Scientist: The target is a putative 4-methyl-5(B-hydroxyethyl)-thiazol monophosphate biosynthesis enzyme, or possibly one domain of it.

Target: MKALVVIANGSEELEAVTIIDILARAKIQVTTATINSNLETACSRGVKIMADKFLSECNEQYDVIAIPGGLPGADNLAGSQLLIQKIKEQLAANRFVAAICASPAIVLEGNGIIEGRKCTAYPSFQPKLANQSAVHQRVVVDNHLITSQAPGSAIEFSLEIIRQLKGEEAMREVEKPLVLSFKY

Starting minibinder, 69 residues: QTYAEKLGMLLKEGAVVVKAMEVAAELKKSSSKELREMEEYYKRLRAEGYSSMDLYAVLYDIKKALAAQ

Predicted structure:
């Protein structure tokens, strides 16, 4: 199983690192890609992440493309024609796209990608989603689109990615050592 | 006092502000001139350090409303 996590300057570091960490615990091969002109990415609260590759070098097939939120990170990601094309190709091939926080609204809905699928986003961005039927759920899955709301749901979001890719047992094996105060 | 100024004051105070539907309705009634003035005001608030998810959401809506005109 291969995952592509795409970051930009201003990406939400808690979301990005949580996705990377939790998917790696599931033995998913995670590649962190940047749309920046250098591999060092300055996240929204000043954490610096060294990406593995530039997005232009990520020409493999991925079982999931994951998009953290953050501002202005989501704006920067939404402006990458290369990223938008890869996301469209991913969904057209019936492979997963996962987006969290502002990214479901800014990156996906803003580029016409969601096409009426059920989804959610950060609360202040939820009204921007065309389909309002599931916006209150912490994690929404519809036809290879996985969405969630905020840093506070990033663990649940990442566990759902594992469940979709590797099944319930694999997800529970990762969940247990996280010592959550709740069962996902 | 304009709607933009009222919302800006609430954002500065850290108050939970207006549902997004109410913001969208107000922006839909606004002229292009009013929208550009609102955009400039909120960009100044952001430059002054009042950057929040709600402020970015309002700026996004203004950009969409201008594009629709």
């Amino acid at each position: 199983m291969k995952a592509l996590v795409v970051i930009a300057n201003g990406s939400e570091e808690l979301e990005a690192v949580t996705i990377i960490d939790i998917l790696a615990r599931a033995k998913i091969q995670v590649t962190t890609a940047t749309i920046n002109s250098n591999l060092e990415t300055a996240c929204s609260r000043g954490v610096k992440i060294m990406a593995d590759k530039f997005l232009s070098e990520c020409n493999e097939q991925y079982d999931v493309i994951a998009i953290p939120g953050g501002l202005p990170g989501a704006d920067n990601l939404a402006g990458s024609q290369l990223l938008i094309q890869k996301i469209k190709e991913q969904l057209a091939a019936n492979r997963f796209v996962a987006a969290i926080c502002a990214s479901p609204a800014i990156v996906l809905e803003g580029n016409g990608i969601i096409e009426g699928r059920k989804c959610t986003a950060y609360p202040s961005f939820q009204p921007k989603l065309a389909n309002q039927s599931a916006v209150h759920q912490r994690v929404v899955v519809d036809n290879h689109l996985i969405t969630s709301q905020a840093p506070g749901s990033a663990i649940e979001f990442s566990l759902e990615i594992i469940r979709q890719l590797k099944g319930e047992e694999a997800m529970r094996e990762v969940e247990k050592p996280l010592v959550l105060s709740f069962k996902y | 006092q304009t709607y933009a100024e009222k919302l800006g004051m609430l954002l500065k105070e850290g108050a939970v502000v207006v549902k997004a539907m109410e913001v969208a309705a107000e922006l839909k009634k606004s002229s292009s001139k009013e929208l550009r003035e609102m955009e400039e005001y909120y960009k100044r608030l952001r430059a002054e350090g009042y950057s929040s998810m709600d402020l970015y959401a309002v700026l996004y809506d203004i950009k969409k409303a201008l594009a629709a005109q």

Where does it sit?

Colleague: Mainly with its fourth helix against target L71, I106, Y122, S124, F125 and K128. Nothing here is measured: structures and outcomes are all computed predictions.

Scientist: Suppose we introduce L11→P/E34→K/S52→D, at binder positions with no steady target contact. What happens to binding?

Colleague: Predicted binding increases greatly, making this the parent, the design to build on and compare against. The new residues make no steady contact either, but the pose shifts. Binder A20 leaves target P127, A15 meets L71, and K19 and Y56 gain a salt bridge and a hydrogen bond, respectively, to target D75. These probably explain the gain, though no single replacement can be credited.

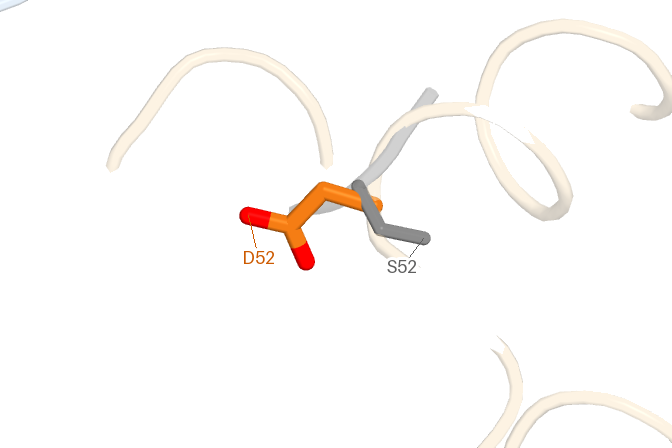
S52→D, with no target residue near enough to draw; close-ups show old side chains in gray, new ones in orange and target residues in blue. These views use one predicted model apiece and draw its polar contacts as dashes; the text goes by what most predictions agree on, which may be fewer bonds.

Scientist: Sort T2→S/L10→T as stronger, weaker or unchanged. Binder T2 has no steady contact, and L10 rests against target S44.

Colleague: Much weaker in the prediction, with no reliable placement. Threonine may be too short and polar to stand in for leucine, but T2→S could contribute.

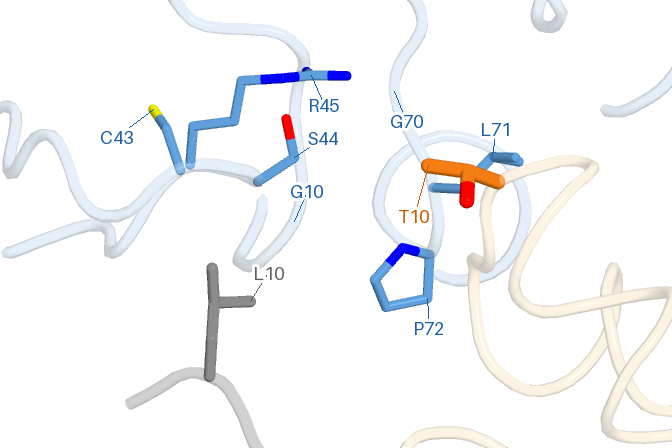
L10→T overlaid on the parent's pose, near target S44, R45 and L71.

Scientist: How does binding shift with G8→A/L10→R/K64→F? Binder G8's backbone hydrogen-bonds to target N9, L10 touches S44, and K64 grazes G110.

Colleague: The predicted shift is sharply downward, and the pose becomes uncertain. The loop may need glycine's flexibility, or arginine may be repelled by target R45.

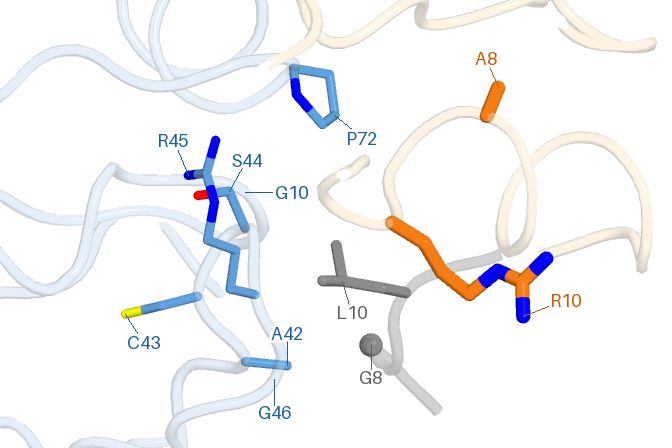
L10→R and G8→A overlaid on the parent's pose, near target C43, S44 and R45.

Scientist: What happens with G8→S/D61→E? Besides G8's backbone bond, this involves binder D61's salt bridge to target K128.

Colleague: Expected binding decreases steeply, without a dependable pose. Glutamate keeps the charge, so losing glycine is a plausible cause, although the longer acid might also fit poorly.

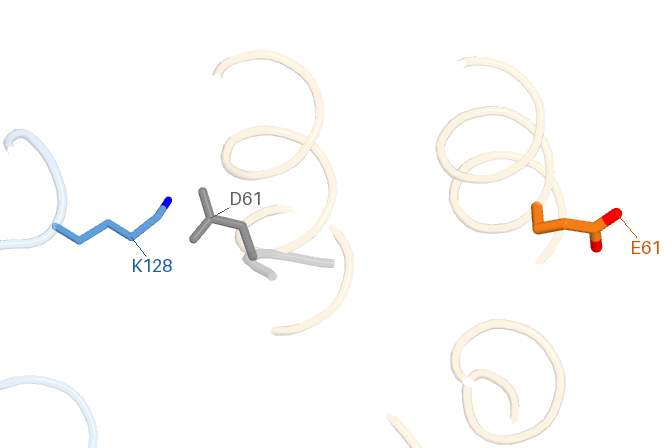
D61→E overlaid on the parent's pose, with target K128.

Scientist: Where would you class G8→H/Y60→T? G8 bonds to target N9, and binder Y60 lies against I106 and K128.

Colleague: As a far weaker predicted binder, with no trustworthy pose. Threonine cannot cover what an aromatic ring does. All the G8 replacements fare badly, suggesting a backbone shape that favors glycine, but each has company.

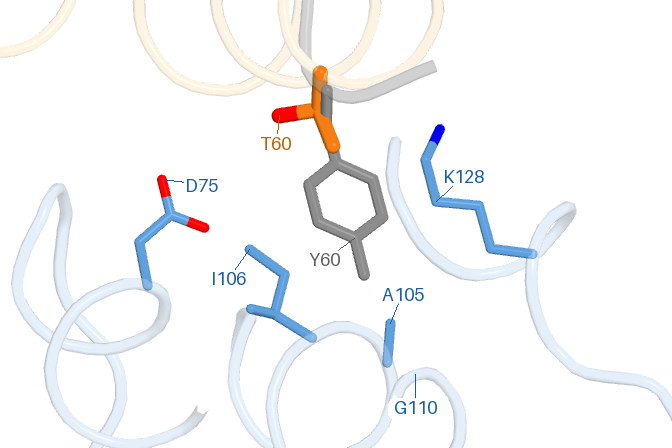
Y60→T, with target A105, I106 and K128.

Scientist: Does binding shift with K12→H/Y50→K? Neither binder residue steadily touches the target.

Colleague: It shifts upward in the prediction, and this candidate becomes the parent. H12 nestles against target S44, R45 and L71, with backbone hydrogen bonds to S44 and L71 and another bond to R45. Binder P11 now touches S44, and A15 reaches P72. K50 makes no steady contact, so histidine is the likelier contributor, perhaps because a compact, mostly neutral ring suits R45's surroundings better than a positive lysine.

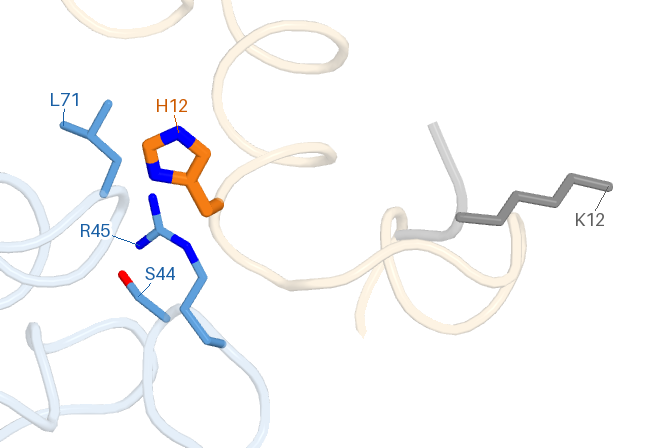
K12→H, with the old binder overlaid on the new pose, beside target S44, R45 and L71.

Scientist: Suppose we make M53→S/Y56→A. Binder M53 contacts target L71, Y122 and F125, while Y56 touches L71 and hydrogen-bonds to D75.

Colleague: Modelled binding decreases greatly. S53 keeps Y122 and adds a backbone bond to S124, while A56 keeps only L71. The H12–R45 and D54–S124 hydrogen bonds also go. Such small side chains probably leave the hydrophobic patch underfilled.

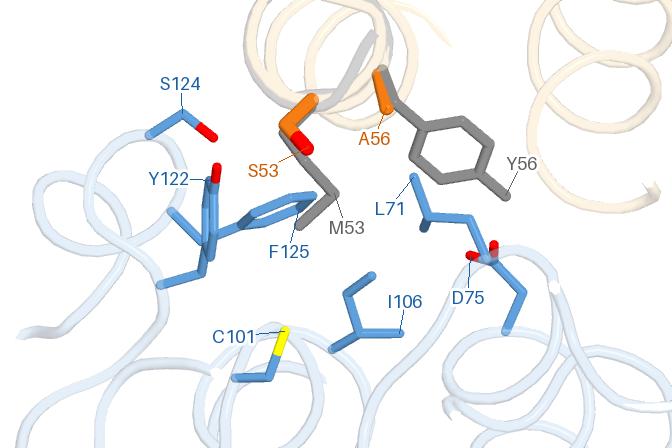
M53→S and Y56→A, with target L71, D75, Y122 and F125.

Scientist: Stronger, weaker or unchanged for V18→I/R36→H? Both binder positions lack steady contacts.

Colleague: Essentially no predicted change, so the parent stays. Neither new residue engages the target. Binder H12 loses its hydrogen bond to R45, which suggests that bond is dispensable.

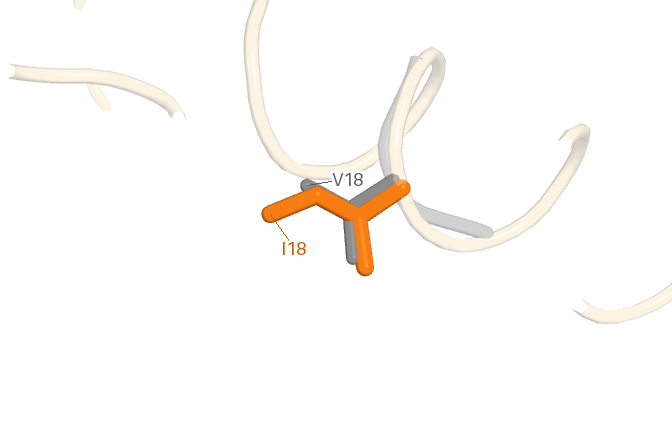
V18→I, with no target residue close enough to show.

Scientist: How about D52→G/Y56→R? Binder D52 brushes target L71, and Y56 holds L71 and D75.

Colleague: Computed binding shifts far downward, leaving no credible pose. Arginine could in principle pair with D75, but may lack the ring's fit against L71. Glycine may also loosen the helix.

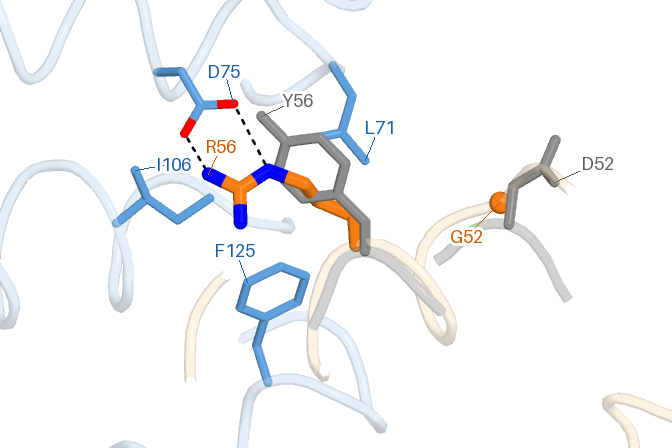
Y56→R and D52→G, with target L71, D75, I106 and F125.

Scientist: What happens with A15→H/D61→L? Binder A15 sits against target L71 and P72, and D61 pairs with K128.

Colleague: Predicted binding decreases. H15 keeps both contacts and bonds to D75, while binder M53 gains A102 and Y60 gains F125. However, L61 only skims K128, the K19–D75 salt bridge disappears, and H12 loses its bonds to R45 and L71. Losing both salt bridges probably outweighs the gains.

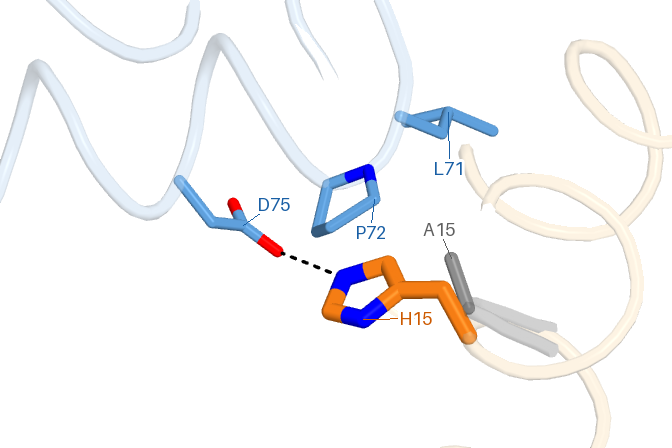
A15→H, with target L71, P72 and D75.

Scientist: Which bin takes P11→A/M53→R? Binder P11 touches target S44, and M53 spans L71, Y122 and F125.

Colleague: Much weaker, as predicted binding goes. A11 keeps S44 and adds a backbone bond there, and binder Y56 gains F125. But R53 retains only Y122 and brings positive charge near target R45, while H12 lets go of L71. Repulsion and lost hydrophobic packing are likely causes.

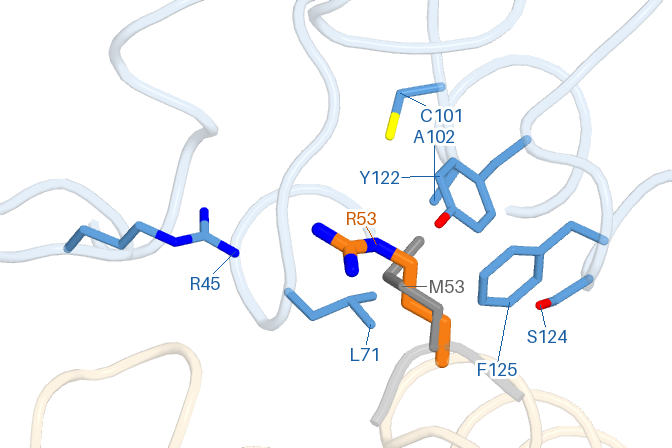
M53→R, with target R45, L71, Y122 and F125.

Scientist: Is there a shift with L10→I/M53→L? In this parent, L10 leans on target R45, and M53 on L71, Y122 and F125.

Colleague: A downward one is predicted. I10 keeps R45. L53 keeps L71 and Y122 and gains a backbone bond to S124, but misses F125, and binder H12 no longer packs against S44. Methionine's longer, unbranched chain may fit this patch better, though its effect isn't isolated.

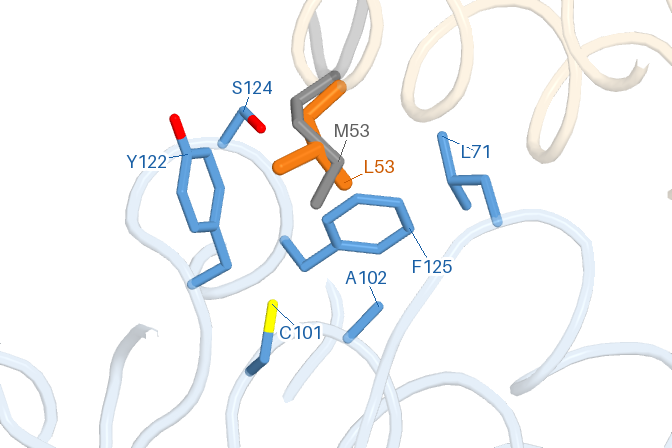
M53→L, with target L71, Y122, S124 and F125.

Scientist: Suppose we introduce V17→E/R36→H/A67→K, where the binder makes no steady contacts.

Colleague: Expected binding stays about the same. The new residues don't engage the target either, which presumably explains the tolerance.

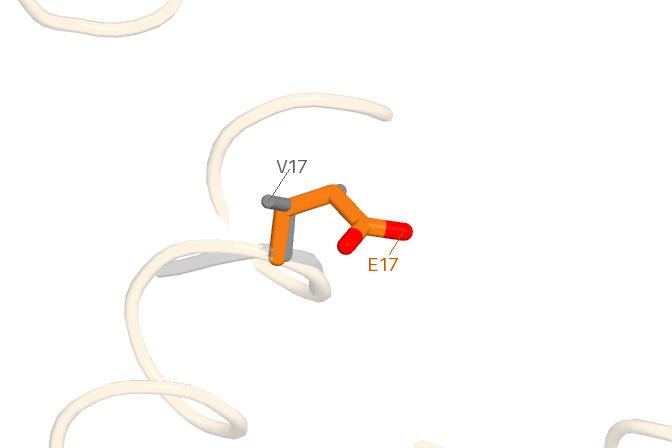
V17→E, with no target residue within drawing range.

Scientist: Classify H12→E/Y56→K/Y60→E. Binder H12 contacts target S44, R45 and L71; Y56 contacts L71 and D75; Y60 contacts I106 and K128.

Colleague: Far weaker by prediction, with no convincing placement. Each new charge could complement a target neighbor, yet three rings vanish together. Charge matching apparently cannot replace their packing.

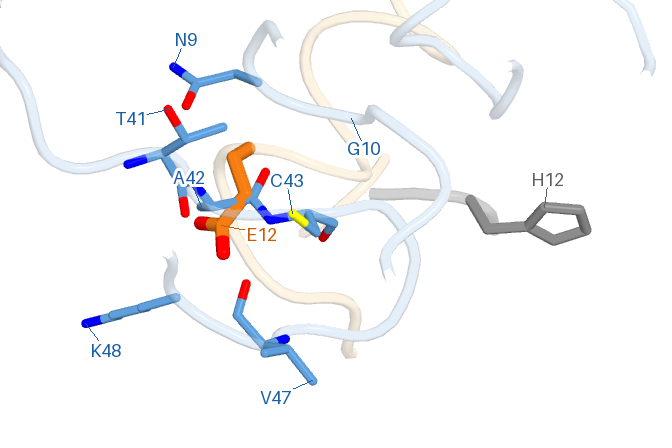
H12→E overlaid on the parent's pose, with target N9, A42 and C43.

Scientist: How does binding shift with V17→E/K33→P/E39→F? None of these binder residues has a steady contact.

Colleague: It hardly shifts in the prediction, and the new residues stay clear of the target. Binder H12 loses its S44 packing and R45 hydrogen bond, so neither appears essential.

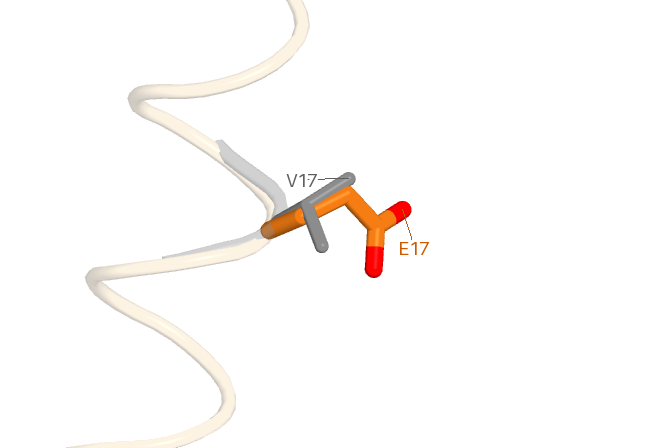
V17→E, with no target residue nearby to display.

Scientist: What happens with H12→A/A57→Y? H12 touches target S44, R45 and L71. Binder A57 sits on S124 and F125, with a backbone bond to K128.

Colleague: Predicted binding decreases sharply. A12 holds only S44. Y57 touches S124, F125 and K128 but loses the backbone bond, while binder Y60 gains F125 and D61 packs against K128. Alanine may leave a gap at L71, or tyrosine may crowd a close-fitting helix.

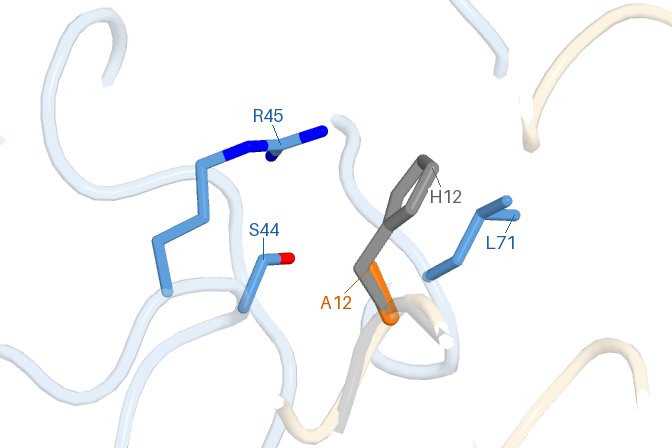
H12→A, with target S44, R45 and L71.

Scientist: Which design comes out best overall?

Colleague: The one carrying L11→P/E34→K/S52→D and K12→H/Y50→K. It is predicted to bind far better than the start, with a confidently modelled interface.

Final design: QTYAEKLGMLPHEGAVVVKAMEVAAELKKSSSKKLREMEEYYKRLRAEGKSDMDLYAVLYDIKKALAAQ

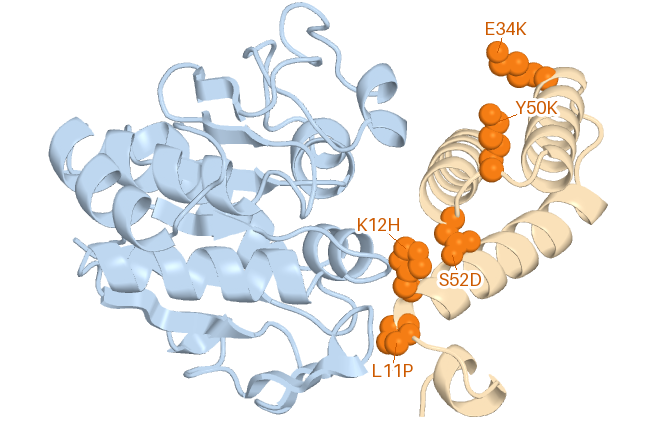
The final complex, with the target pale blue, the binder pale orange and side chains that differ from the start as orange spheres.

Scientist: So what does this target want from a binder?

Colleague: The predictions favor hydrophobic packing around target L71, Y122 and F125, flanked by polar anchors. On the binder's fourth helix, that means flexible methionine at 53, small alanine at 57, and tyrosines at 56 and 60, reaching L71 and D75, and I106 and K128, respectively. D54 bonds to target S124, and D61 pairs with K128.

On the second helix, they favor P11 and H12 against the target's S44 loop, with H12 also reaching L71, a small A15 beside P72, and K19 paired with D75. G8 and L10 seem worth keeping just before that helix.

They disfavor shrinking the main packing residues, trading rings for charges, breaking the salt bridges and placing positive charge near target R45. Binder positions 17, 18, 33, 36, 39 and 67 tolerate the replacements tried. Since replacements always come in groups, each single-position preference remains an inference.